# Reading the interface between a nanobody and FlgA

The starting design is a 120-residue nanobody, modelled with its three CDR loops and part of its framework against a mostly loop-built surface of Pseudomonas FlgA, the flagellar basal body P-ring formation protein.

Target sequence: MPAQVRLFRNVVTVMRPLKRDAIVSEEDVALRERDVSSLGQGFLASLDQAVGQKVVRQMVIDQVITPVALEQPQMIHKGDQVVIIARSGSLAVRMPGEAMSDGGFNEQIRVKNLNSQRVIKANVTGPGQVEVAM

Starting nanobody: EVQLVESGGGLVQPGGSLRLSCTTSTSLSSLLSTGWYRQAPGKQRELVASISKDGDTYYADSMKGRFTISRDNARNTVFLEMNNLTTEDTAVYYCNANRELKGGGTQEYWGQGTQVTVSS

Here is the predicted structure of the unmutated complex.
Amino acid sequence: MPAQVRLFRNVVTVMRPLKRDAIVSEEDVALRERDVSSLGQGFLASLDQAVGQKVVRQMVIDQVITPVALEQPQMIHKGDQVVIIARSGSLAVRMPGEAMSDGGFNEQIRVKNLNSQRVIKANVTGPGQVEVAM
Amino acid sequence: EVQLVESGGGLVQPGGSLRLSCTTSTSLSSLLSTGWYRQAPGKQRELVASISKDGDTYYADSMKGRFTISRDNARNTVFLEMNNLTTEDTAVYYCNANRELKGGGTQEYWGQGTQVTVSS
């Protein structure tokens, strides 16, 4: 048997099959000890790095989750009606908008203000919600 | 490059039992997981059960308590024991296997399928 370096770490693994585009829940993953010495795409060491992320390719039971297998879920899609929140201190103003591109959390996207018809840049802060600084 | 051969399908009456077998062309210890899917006419293929290299099992909710997945590593064979069958279990049953690729991800393999028919 050839001599090899083996490194065992607790890593995030899949507890039940996950389809493409699924959002990872706490029941889907667990930390398990695995030999990570040959994982060229890396691994995740904490469950919170996986929970809430979107699966980009089908995964099977016991598979080690790599960072490239997950992506931030889209919260807003092009054409969605959204709420634009403009904040100045404790004042918040809500305006109707239409998303001009897809976006995930904290991503800056173009949004058309439906009251003014102007296109502005706003940050995604949640499903159907964007924010601009006043 | 991994070949999967199913056997054990057939006709059975409601309430009956069948045991499906899947023989793999490689050691089961070289596969991340093996398992069973089924597809009824006009339906999407669905997971029935899977077993990992370490022996961890997963069952779809509708199969729990009636179906048991197991394996014989010496014979490179995975089994699905199906009990208390109903007409809703009529489907083609496919063996499935996944091999972990270097760097992450998997290569998926499928058998040709075996027919299970439950009817009086």

Numbering runs sequentially along each chain, without an antibody scheme. Every structure and outcome here is predicted, and none is measured.

In CDR1, L32 rests on target V60, D62 and Q63. In CDR2, S52, D54 and D56 gather around target D62, with D56 also forming a salt bridge to target R32. Y58 lies against target R16 and P17, and framework L47 also meets P17. In CDR3, N98 contacts target V60 and T106 contacts target Q63, while E108 hydrogen-bonds to target Q58 and G103 makes a backbone hydrogen bond with target Q41.

Each mutant carries one edit to the incumbent, the best design so far, and is compared with it.

## Y58K

What happens when Y58 in CDR2 becomes lysine? The edit is computed to be unfavorable. The tyrosine lies against target R16 and P17, whereas the mutant cannot be placed with confidence. Aromatic rings stack well on proline and arginine, and lysine probably gives up that fit while bringing a positive charge near R16.

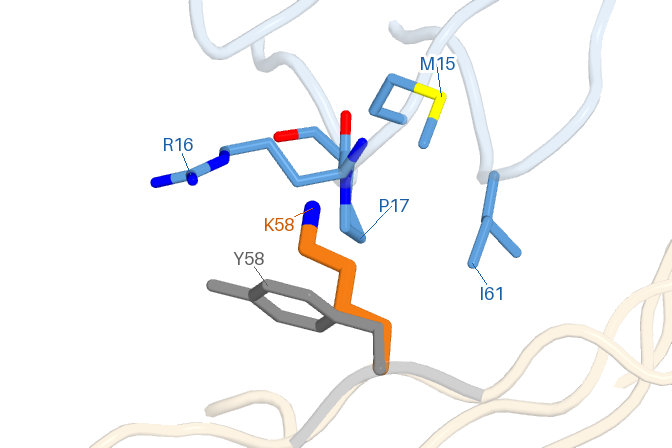
Y58K overlaid on the earlier pose near target R16 and P17, with the old side chain gray, the new one orange and target residues blue. Dashes in these pictures mark polar contacts in a single prediction; the text follows the consensus of the predictions, so the two can differ.

## Y58G

How does glycine fare at the same position? It is computed to be unfavorable too, and no reliable pose emerges. Glycine adds no charge but leaves nothing to cover target R16 and P17, so loss of the ring is the simplest explanation for both mutants.

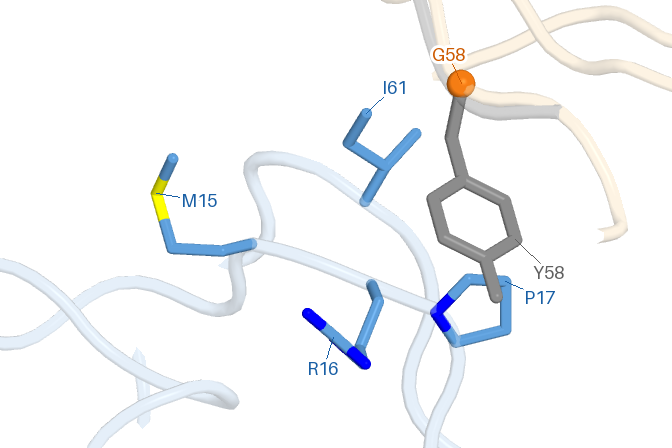
Y58G overlaid on the earlier pose, beside target M15, R16, P17 and I61.

## S33Y

What does tyrosine do in place of S33 in CDR1? This mutant is computed to be unfavorable. The serine only grazes target V60 and I61, which might suggest space to fill, but with tyrosine the binding mode becomes uncertain. The ring may be too large for the gap.

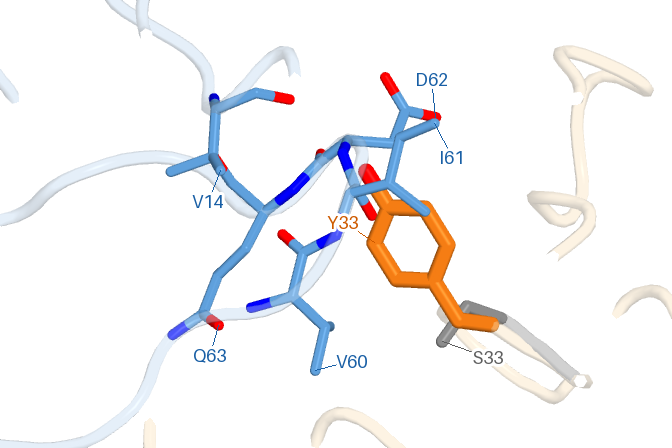
S33Y overlaid on the earlier pose, among target V60, I61, D62 and Q63.

## D56N

What follows from turning D56 in CDR2 into asparagine? The edit is computed to be favorable, and the mutant becomes the incumbent. The aspartate pairs with target R32 but also sits near the negative charge of target D62. Asparagine, similar in shape but neutral, contacts target I61 and D62 and hydrogen-bonds to D62. Replacing repulsion with a hydrogen bond apparently outweighs the lost salt bridge.

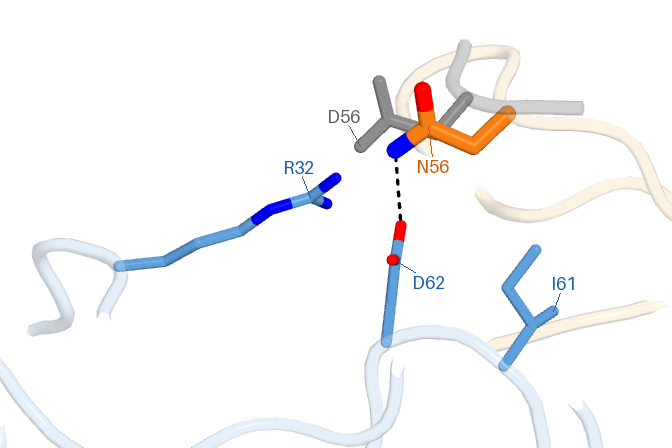
D56N with target R32, I61 and D62.

## Y58K alongside N56

With N56 in place, how does lysine at 58 compare? It is computed to be strongly unfavorable. The incumbent's tyrosine still covers target R16 and P17, and the mutant again lacks a dependable pose. The gain at 56 does not seem to make the ring dispensable.

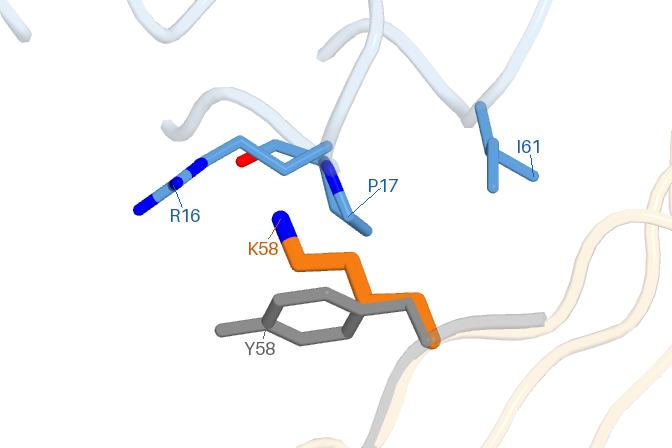
Y58K overlaid on the earlier pose, next to target R16, P17 and I61.

## S33W

What about tryptophan at 33 in CDR1? The result is computed to be highly unfavorable. Serine's faint contact with target V60 and I61 gives way to a complex that cannot be modelled confidently. As with tyrosine, crowding is the likely cause.

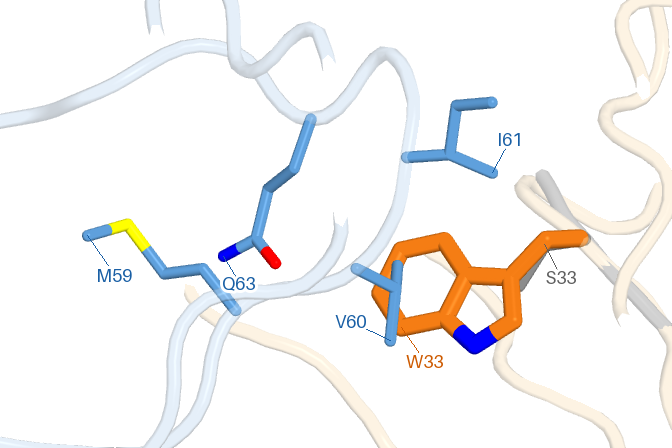
S33W overlaid on the earlier pose, near target M59, V60, I61 and Q63.

## S52T

How does the design respond when S52 in CDR2 becomes threonine? The swap is computed to be unfavorable. Serine sits against target D62 and hydrogen-bonds to it; threonine keeps both interactions and also reaches target I61. These contacts do not explain the decline, though the extra methyl group may be awkward in a tight spot.

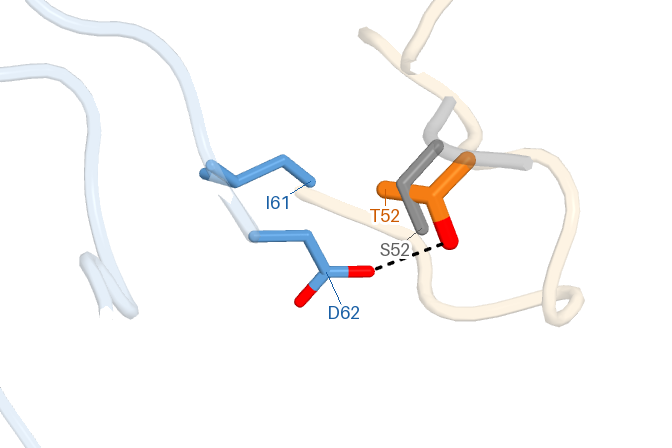
S52T with target I61 and D62.

## N98M

What is the effect of methionine in place of N98 in CDR3? It is computed to be unfavorable by a wide margin. Asparagine rests on target V60, and although a hydrophobic side chain might seem a natural partner for valine, the mutant has no trustworthy pose. Methionine may be too long, or the amide may help shape the loop.

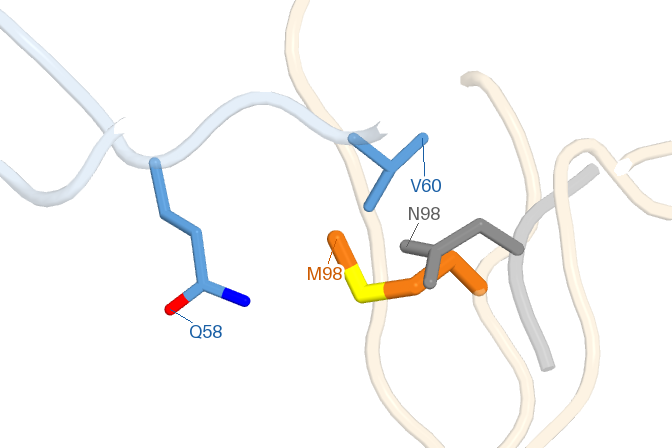
N98M with target Q58 and V60.

## G104Y

Where does tyrosine at G104 in CDR3 leave the design? This edit is computed to be unfavorable. Glycine skims target Q41 and T66, and the much larger tyrosine merely brushes Q41. Elsewhere, binder G103 loses its backbone hydrogen bond to target Q41, and binder L32 loses contact with target D62. The loop may need glycine's flexibility here to settle against the target.

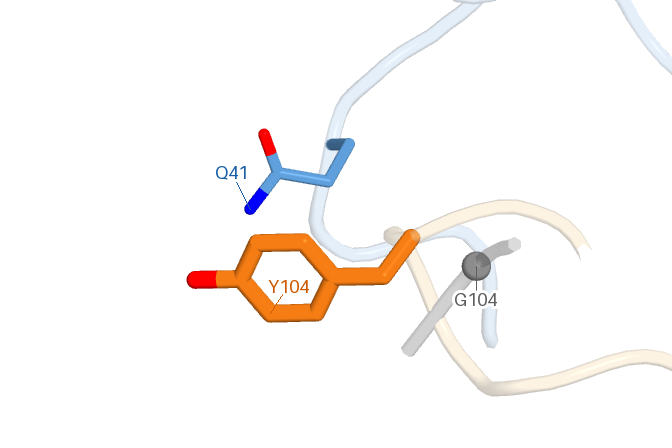
G104Y near target Q41, with the old binder overlaid on the new pose.

## N56R

What does arginine bring to position 56 in CDR2? It is computed to be about neutral, so N56 stays. Asparagine contacts target I61 and hydrogen-bonds to target D62. Arginine instead forms a salt bridge with D62 and lies against target M15 and R32, which puts two positive charges close together. Attraction and repulsion plausibly cancel, since this position sits between opposite target charges.

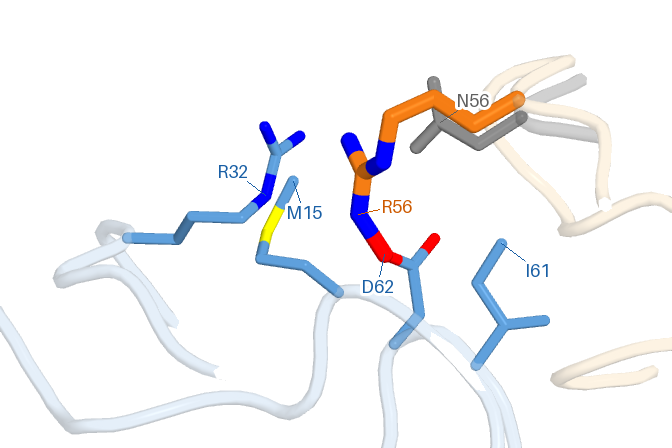
N56R among target M15, R32, I61 and D62.

## G103A

How does alanine compare with G103 in CDR3? The mutant is computed to be essentially unchanged, and the incumbent keeps its glycine. That glycine makes backbone hydrogen bonds with target S38 and Q41, while alanine only just reaches Q41. Binder K102, however, gains a backbone hydrogen bond with target G40, which may make up the loss.

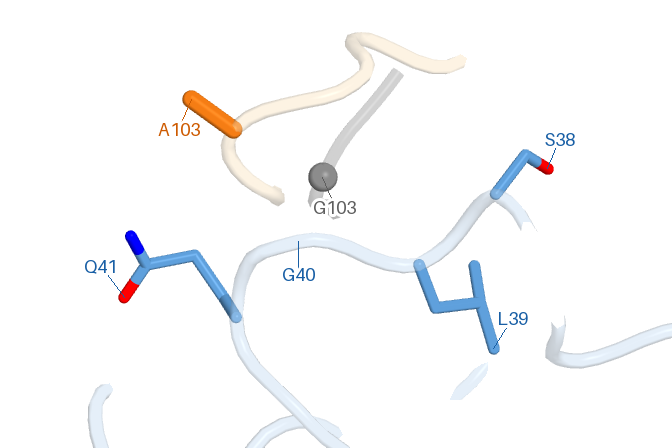
G103A beside target S38, L39, G40 and Q41.

## S52W

What happens with tryptophan at 52 in CDR2? The edit is computed to be strongly unfavorable. Serine's hydroxyl bonds to target D62 at close range, and with tryptophan no convincing arrangement of the two proteins appears. The bulky ring system probably cannot fit there.

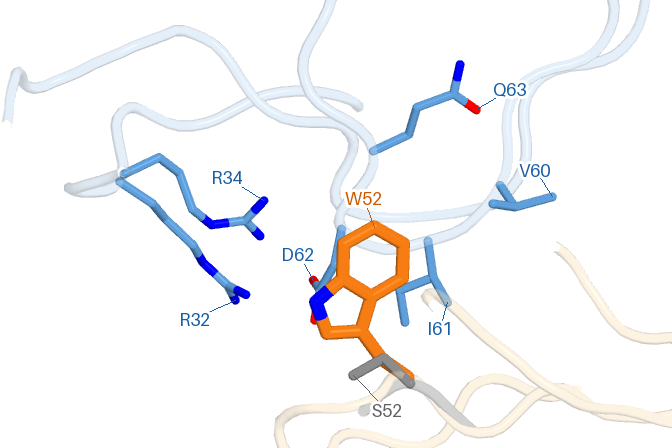
S52W overlaid on the earlier pose, near target R32, R34, I61 and D62.

## S33T

How does threonine fare at 33 in CDR1? It is computed to be favorable, and this mutant takes over as the incumbent. Where serine barely reaches target V60 and I61, threonine packs against both. Binder E100 also gains a hydrogen bond to the backbone of target V64. One added methyl group seems to fill a small hydrophobic gap that the aromatic rings would overfill.

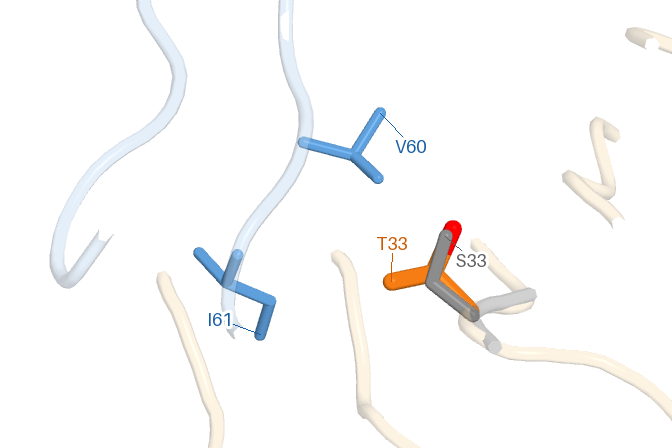
S33T with target V60 and I61.

## D54Y

What comes of replacing D54 in CDR2 with tyrosine? The change is computed to be favorable and is carried forward with N56 and T33. The aspartate holds a negative charge close to target D62. Tyrosine lies against D62 and target R34, a strand residue, and hydrogen-bonds to R34. Relief of repulsion and the new contacts may both contribute, and this mutant cannot separate them.

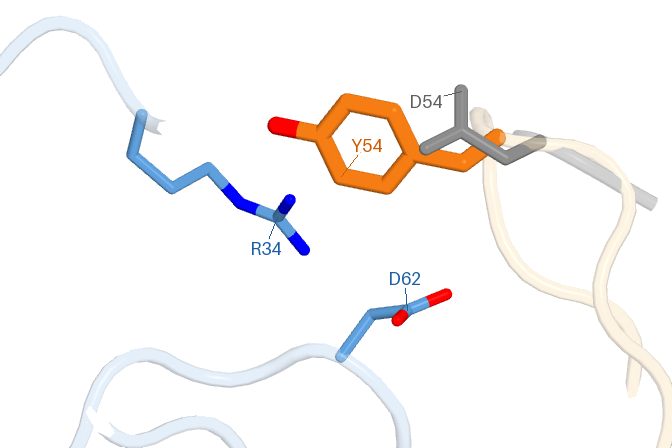
D54Y with target R34 and D62.

## S52Q

What does glutamine do at 52 in CDR2? It is computed to be highly unfavorable. In the incumbent, serine nestles against target I61 and D62 and hydrogen-bonds to D62; the mutant's pose is unresolved. Glutamine can also donate hydrogen bonds, so size is the likelier problem, consistent with threonine and tryptophan here.

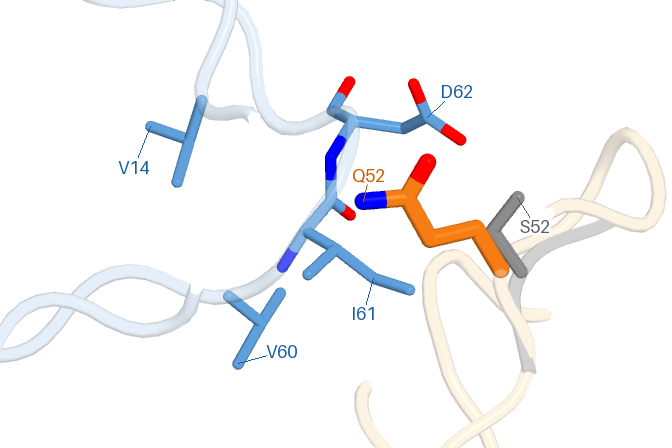
S52Q overlaid on the earlier pose, near target V14, V60, I61 and D62.

## What FlgA wants from a binder

The best design overall carries S33T, D54Y and D56N. It is computed to be far more favorable than the start, although its modelled interface earns only moderate confidence.

Final nanobody: EVQLVESGGGLVQPGGSLRLSCTTSTSLSSLLTTGWYRQAPGKQRELVASISKYGNTYYADSMKGRFTISRDNARNTVFLEMNNLTTEDTAVYYCNANRELKGGGTQEYWGQGTQVTVSS

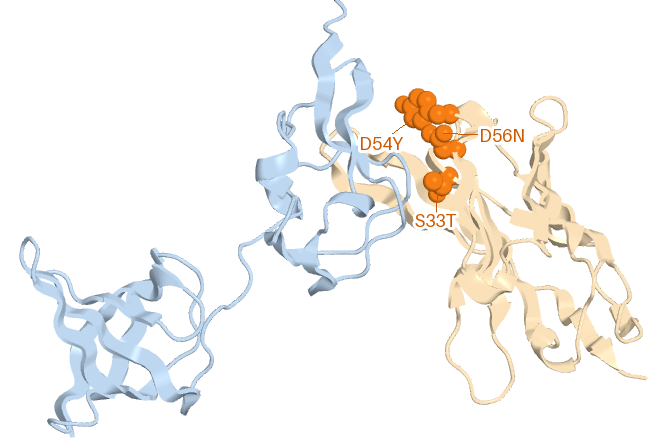
The final complex, with the target pale blue, the binder pale orange and the side chains that differ from the start as orange spheres.

The predictions favor an interface centered on target V60, I61 and D62. Binder L32, T33 and N98 cover V60, with threonine supplying just enough bulk at 33. Around target D62 they favor neutral hydrogen-bonding side chains: a small serine at 52, asparagine at 56 (where arginine does about as well), and tyrosine at 54, which also reaches target R34.

They also favor keeping the aromatic ring of Y58 over target R16 and P17, and glycine at 104. Binder L47, E100, T106 and E108 complete the modelled interface at target P17, V64, Q63 and Q58, respectively, though no mutant tests them.

The choices to avoid, on these predictions, are aspartate at 54 or 56 beside target D62, aromatic rings at 33, side chains larger than serine at 52, lysine or glycine at 58, methionine at 98 and tyrosine at 104.